Minibinder substitutions against an Alistipes DUF1896 family protein

The starting design was a 64-residue minibinder that lay against its target, a DUF1896 family protein from Alistipes, with two helices and the loop between them.

Target sequence: MAARKKIPDPAYFARRLGAFLREHHPLLEKTEEMVRERSRRAWVSAWDALQSGDSVRTALQKADSVLYKGLLFSGYDTLRCVLAAEFPEVPESERHECVVRLLPLCKETFMRYDLGDSLLASPEYNHLILDLIGVVRRHIGECLY

Starting design: MKRRRRRRIRRLKRELTRLRRMIQRLVKRGNSNGGIDPESAMELIRKKQKIVAAFHRASRRLKK

This is the structural model for those sequences.
């Protein structure tokens, strides 16, 4: 009774992941099944942790690890940061639309890397950033018009 | 002028190493029974992206 009251329902985790995807993966489509499955697994993880003696805080942290696994890398965020850092001629109000136009042009570049959470901690991430700067520089005129 | 640019490059390189280690620990914690704070992770990632770009710019200027 008390333990179930301390652990939110799967709907809580679904709302958290939905908000994260809207902010960091806004162009990702057909996510409803993925959100449901991750939310269920996060809830199970929190419940299992609580039953093993973990605090509620630790249980929720473990649930968040399950919920967001593999989603910390975002091509959308990466390009948005490249624009902000290297292309100040693109104002903040234009950056989203510019990324939408650039993402298809960067697809081959992204495919050269094993995209995922471990990439973020790898020297390969630096190479990806440099490659993306080059691609964007070649195509930025298409975004500013 | 070149002495200042070399100091800046060394500083940026040290910062990149520090950020890489922090992100490594964060990713490892998320893969084990530890927790992850997605907002903190995204902030570290954004910071690393900016430092990589700055390092690239500084390195290009030194070679000219």
């Amino acid at each position: 009774m008390a333990a179930r009251k301390k652990i939110p329902d799967p709907a809580y985790f679904a709302r958290r992941l939905g908000a994260f995807l809207r902010e960091h993966h806004p162009l990702l489509e057909k996510t409803e099944e993925m959100v449901r499955e991750r939310s269920r697994r996060a809830w199970v993880s929190a419940w299992d942790a609580l039953q093993s003696g973990d605090s509620v805080r630790t249980a929720l942290q473990k649930a968040d690890s399950v919920l967001y696994k593999g989603l910390l890398f975002s091509g959308y965020d990466t390009l948005r940061c490249v624009l902000a850092a290297e292309f100040p001629e693109v104002p903040e109000s234009e950056r989203h639309e510019c990324v939408v136009r650039l993402l298809p042009l960067c697809k081959e570049t992204f495919m050269r890397y094993d995209l995922g959470d471990s990439l973020l901690a790898s020297p390969e991430y630096n190479h990806l950033i440099l490659d993306l700067i080059g691609v964007v520089r070649r195509h930025i005129g298409e975004c500013l018009y | 002028m070149k002495r200042r640019r070399r100091r800046r490059i060394r500083r940026l390189k040290r910062e990149l190493t520090r950020l890489r280690r922090m992100i490594q620990r964060l990713v490892k914690r998320g893969n084990s029974n530890g927790g992850i704070d997605p907002e903190s992770a995204m902030e570290l990632i954004r910071k690393k992206q900016k430092i990589v770009a700055a390092f690239h710019r500084a390195s290009r200027r030194l070679k000219k």

The binder's first helix rested on target D117, L120 and A121, and its loop on D64, S65 and L72. Its second helix ran from target F20 and Y68, past C81 and Y125, to E86 and L130. All structures were models, and effects on binding were predicted from them rather than measured.

The first trial, R46L, replaced a second-helix arginine that lay against target C81. Carrying R46L, the binder was predicted to bind worse than the running best, still the starting design. No reliable placement emerged, so any role for the lost charge was conjecture.

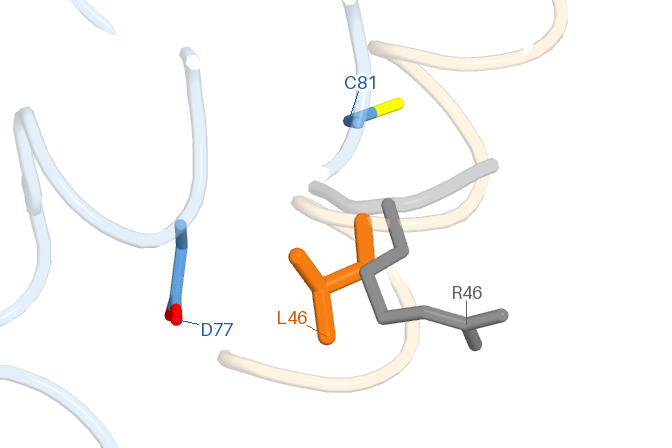
R46L near target D77 and C81, with the old side chain gray, the new one orange and target residues blue. Here and below, any dashes link polar atoms that lie close in one sampled model; the text goes by what most predictions agree on, which may be fewer bonds.

R20W changed a first-helix arginine that rested on target A121. If it was introduced, binding was expected to weaken greatly. The variant could not be positioned with confidence; perhaps the broad, rigid indole did not fit where a flexible chain had.

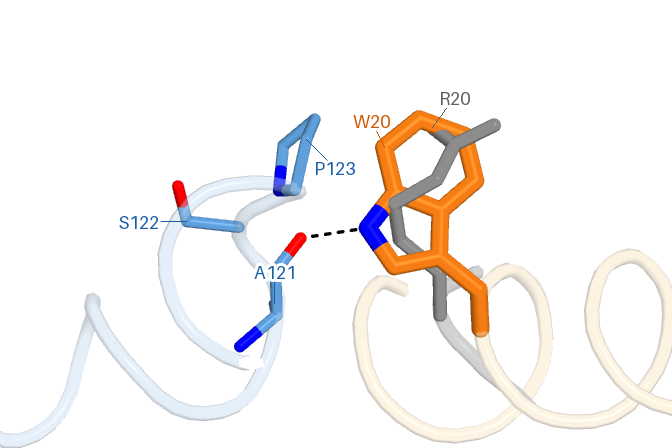
R20W with target A121, S122 and P123.

K48I replaced a second-helix lysine that hydrogen-bonded to the backbone of target L120 and leaned on Y125. In terms of predicted binding, it left the binder on par with the running best, and it was not kept. Isoleucine still met Y125 but could not form the hydrogen bond. Binder R20 gained hydrogen bonds to target N126 and the S122 backbone, which may have compensated.

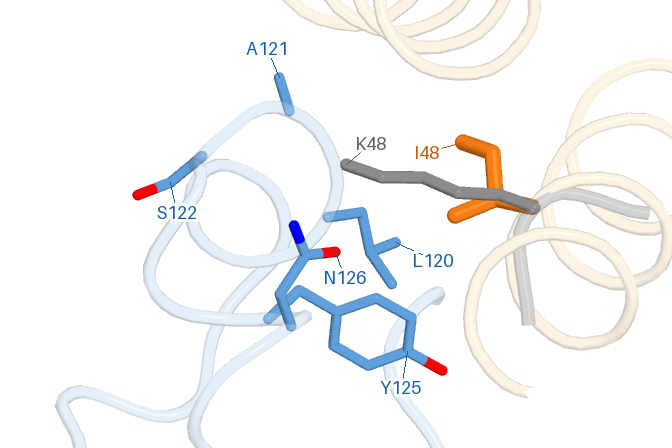
K48I with target L120, S122, Y125 and N126.

P38Y altered the proline at the start of the second helix, which sat against target F20 and Y68. The variant seemed, by prediction, to bind less strongly than the running best. Its position was uncertain. Proline is compact and suits the first turn of a helix, and tyrosine may have sacrificed both advantages.

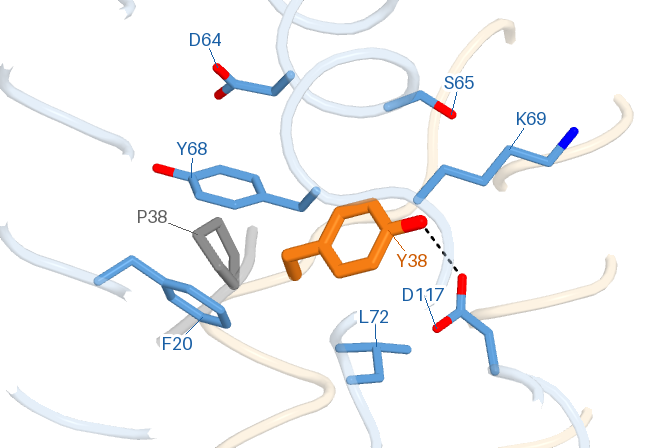
P38Y with target residues including F20, D64 and Y68.

I23A shortened a first-helix isoleucine that covered target L120 and A121. Carrying it, the binder was predicted to bind worse than the running best. No dependable arrangement was found, but a methyl group would plausibly cover too little of this nonpolar patch.

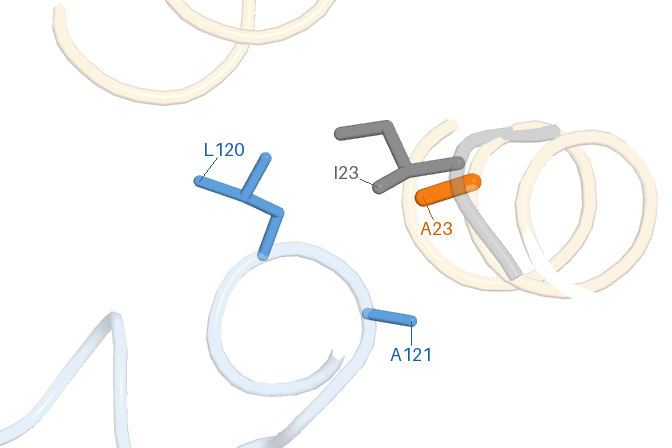
I23A with target L120 and A121.

R57Y replaced an arginine late in the second helix that formed a salt bridge with target E86 and a hydrogen bond to the A85 backbone. With it introduced, binding was expected to weaken. The models settled on no clear complex, though a neutral tyrosine could not have preserved the charge pairing.

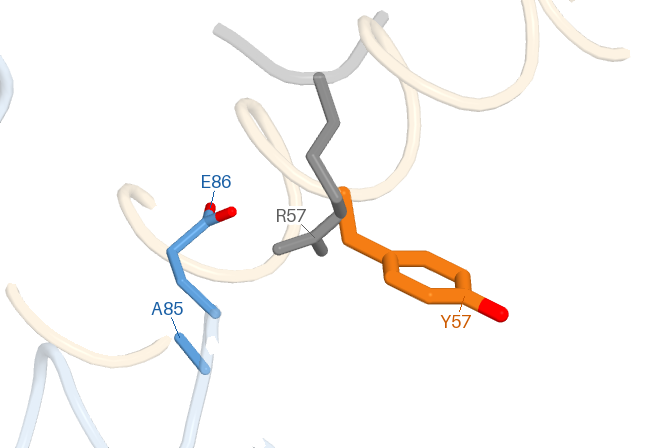
R57Y with target A85 and E86.

I23Q returned to the isoleucine over target L120 and A121. For binding, it presumably made the design inferior to the running best, according to the prediction. Placement was again unreliable. Since both a small residue and a longer polar one fell short, the site probably called for nonpolar bulk.

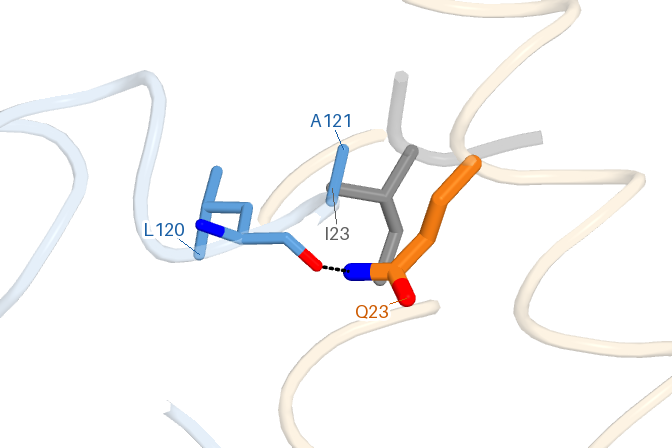
I23Q with target L120 and A121.

R46N put a short amide in place of the arginine beside target C81. This variant appeared in the models to bind less strongly than the running best. It had no trustworthy orientation. Neither leucine nor asparagine had matched arginine, suggesting that its length or charge mattered.

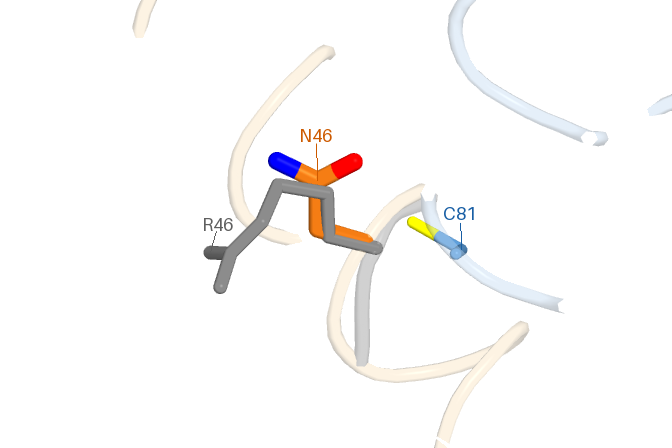
R46N with target C81.

R20N revisited the arginine resting on target A121. Carrying R20N, the binder was predicted to bind better, and it became the running best. Asparagine only grazed target L120 and A121, so added contact did not explain the gain. Together with the tryptophan result, this suggested that a smaller side chain let the helix settle more comfortably.

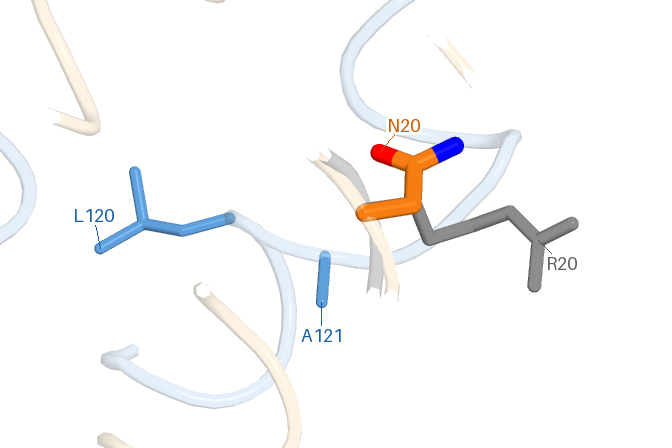
R20N with target L120 and A121.

V27L, made on the R20N design, lengthened a first-helix valine that touched target D117. When it was introduced, predicted binding improved, and the substitution was carried forward. Leucine touched the same residue, while binder A41 lost contact with target L72. Leucine's longer reach or stronger helix preference may have helped, but the contacts did not show why.

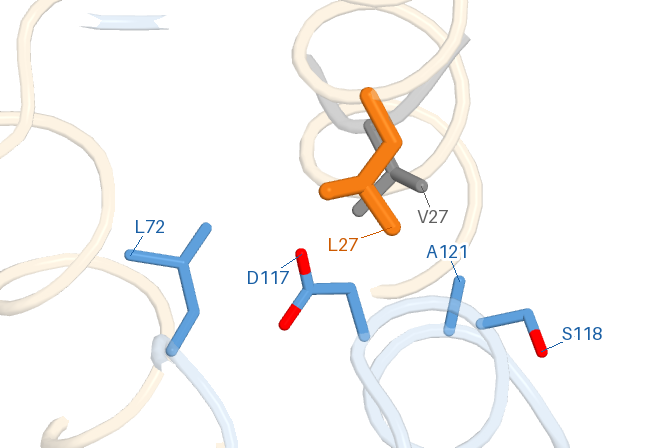
V27L with target L72, D117, S118 and A121.

V52S replaced a second-helix valine lying against target N126 and I129. In terms of modelled binding, it made the binder superior to the running best, and it was kept. Serine stayed against I129 and hydrogen-bonded to N126, and binder H56 also gained packing and a hydrogen bond with N126. The target's amide probably preferred a polar partner to valine's methyl groups.

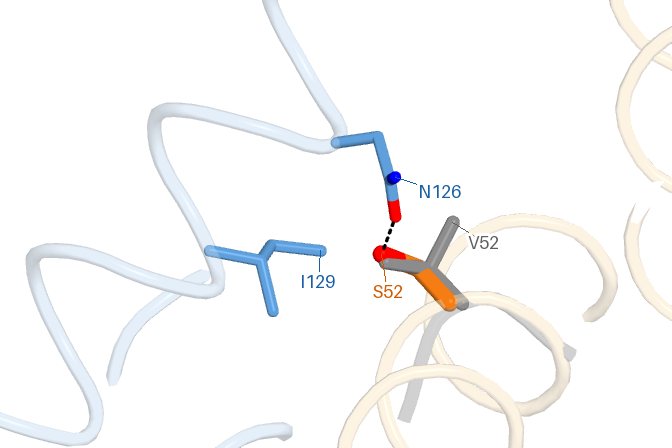
V52S with target N126 and I129.

R46L was tried again, now with R20N, V27L and V52S present and the arginine only brushing target E23 and H24. The variant seemed to bind far less strongly than the running best in the prediction. Leucine lay against target D77, a poor partner for a nonpolar group. Binder I45 gained contact with target L72, and binder Q49 a hydrogen bond to T78. However, hydrogen bonds from binder N33, K48 and H56 to target K62, S122 and N126, respectively, disappeared. Arginine's charge may have suited these acidic surroundings even without a steady salt bridge.

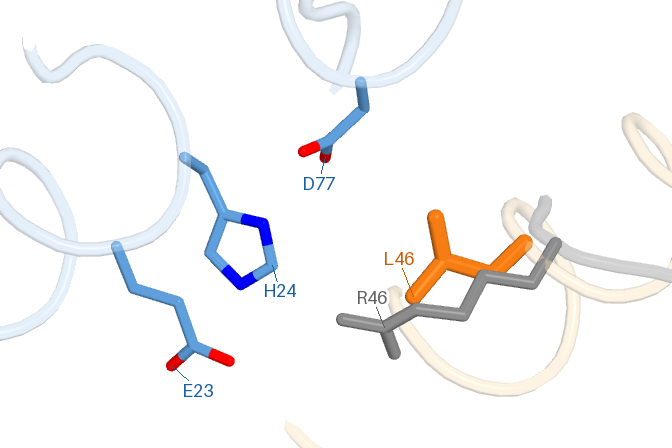
R46L with target E23, H24 and D77.

Q49Y changed a glutamine midway along the second helix that packed against target C81 and Y125 and hydrogen-bonded to the latter. Carrying it, the binder was predicted to bind far worse than the running best. No convincing complex resulted; the ring was possibly too bulky for this central position.

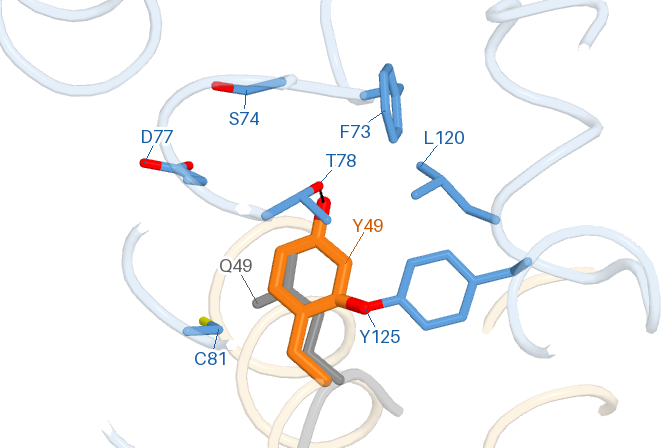
Q49Y with target residues including T78, C81 and Y125.

R57A truncated the arginine that paired with target E86 and bonded to the A85 backbone. If it was introduced, binding was expected to weaken sharply. Alanine scarcely reached E86, and binder H56 lost its hydrogen bond to target N126. As with tyrosine, losing the long, positively charged donor was the likely cost.

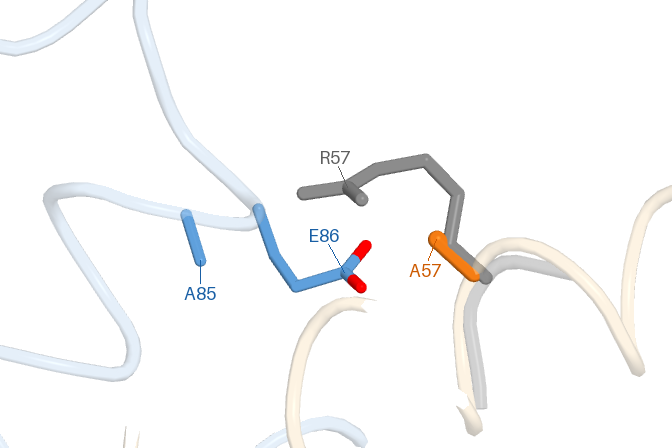
R57A with target A85 and E86.

N31Q lengthened an asparagine at the end of the first helix that hydrogen-bonded to target K69. In predicted binding, it left the design level with the running best, and it was not adopted. Glutamine found no consistent partner, and binder H56 lost touch with target N126. These contacts apparently contributed little in this design.

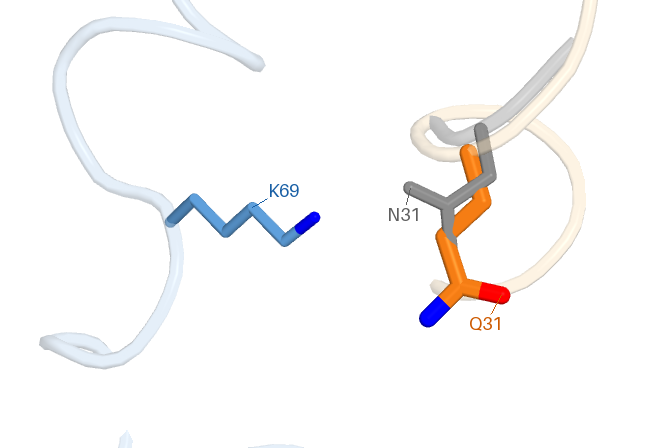
N31Q with target K69.

A53L enlarged a second-helix alanine that only skimmed target A85 and E86. The variant appeared by computation to bind more strongly, and it became the running best. Leucine nestled against target C81, V82, A85 and I129, probably filling a nonpolar hollow that alanine had left open. That seemingly outweighed the loss of contacts between binder M42 and target L72, and between binder H56 and target N126.

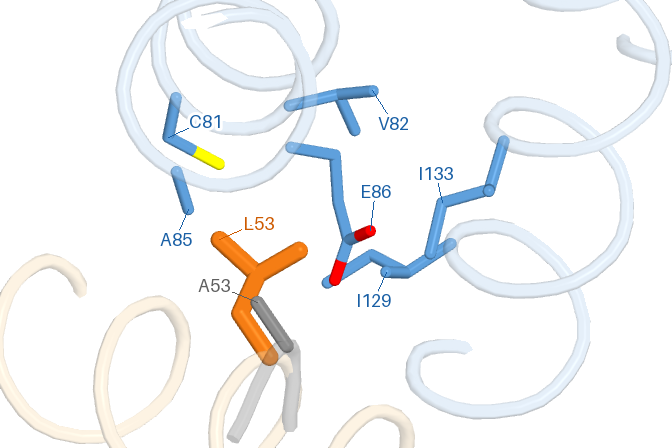
A53L with target C81, V82, A85 and I129.

I36L changed a loop isoleucine that lay on target D64 and S65, with its backbone hydrogen-bonded to Q61 and S65. Carrying it, the binder was predicted to bind like the running best, so isoleucine stayed. Leucine kept the packing and the Q61 bond, reached target Y68 and lost the S65 bond, apparently an even trade.

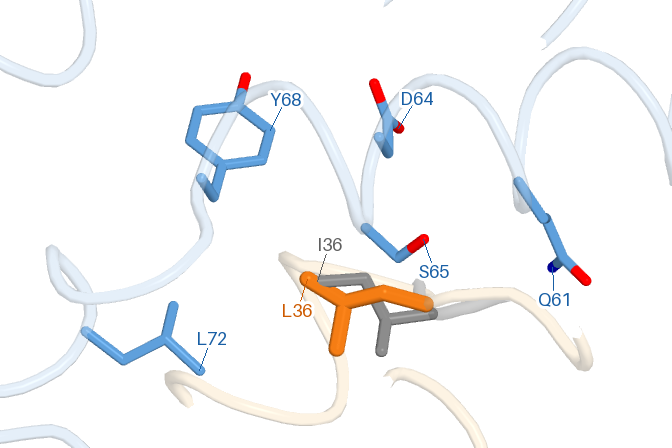
I36L with target Q61, D64, S65 and Y68.

The best design overall combined R20N, V27L, V52S and A53L. It was predicted to bind far better than the starting design, and its interface was modelled with confidence.

Final design: MKRRRRRRIRRLKRELTRLNRMIQRLLKRGNSNGGIDPESAMELIRKKQKISLAFHRASRRLKK

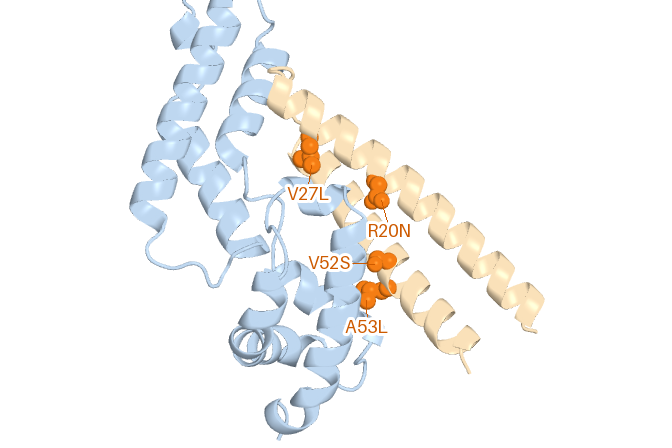
The final complex, with the target pale blue, the binder pale orange and side chains that differ from the start as orange spheres.

The predictions favored nonpolar side chains on the target's nonpolar patches: leucine at binder position 53, among target C81, V82, A85 and I129, and isoleucine at 23, over target L120 and A121. They also preferred leucine to valine at binder 27, beside target D117. Small polar residues did best at binder 52, where serine bonded to target N126, and at 20, where asparagine sat by target A121.

They also favored keeping binder P38 against target Y68, binder Q49 against target C81 and Y125, and the arginines at 46 and 57. In the final model, binder R57 held the backbone of target A85, while binder R60 paired with target E86 despite lying near the like-charged R137. Binder positions 31, 36 and 48 each tolerated the one alternative tried. The changes to avoid, by these predictions, were the large aromatics tried at binder 20, 38, 49 and 57, a small or polar residue at 23, and removal of the positive charge at 46 or 57.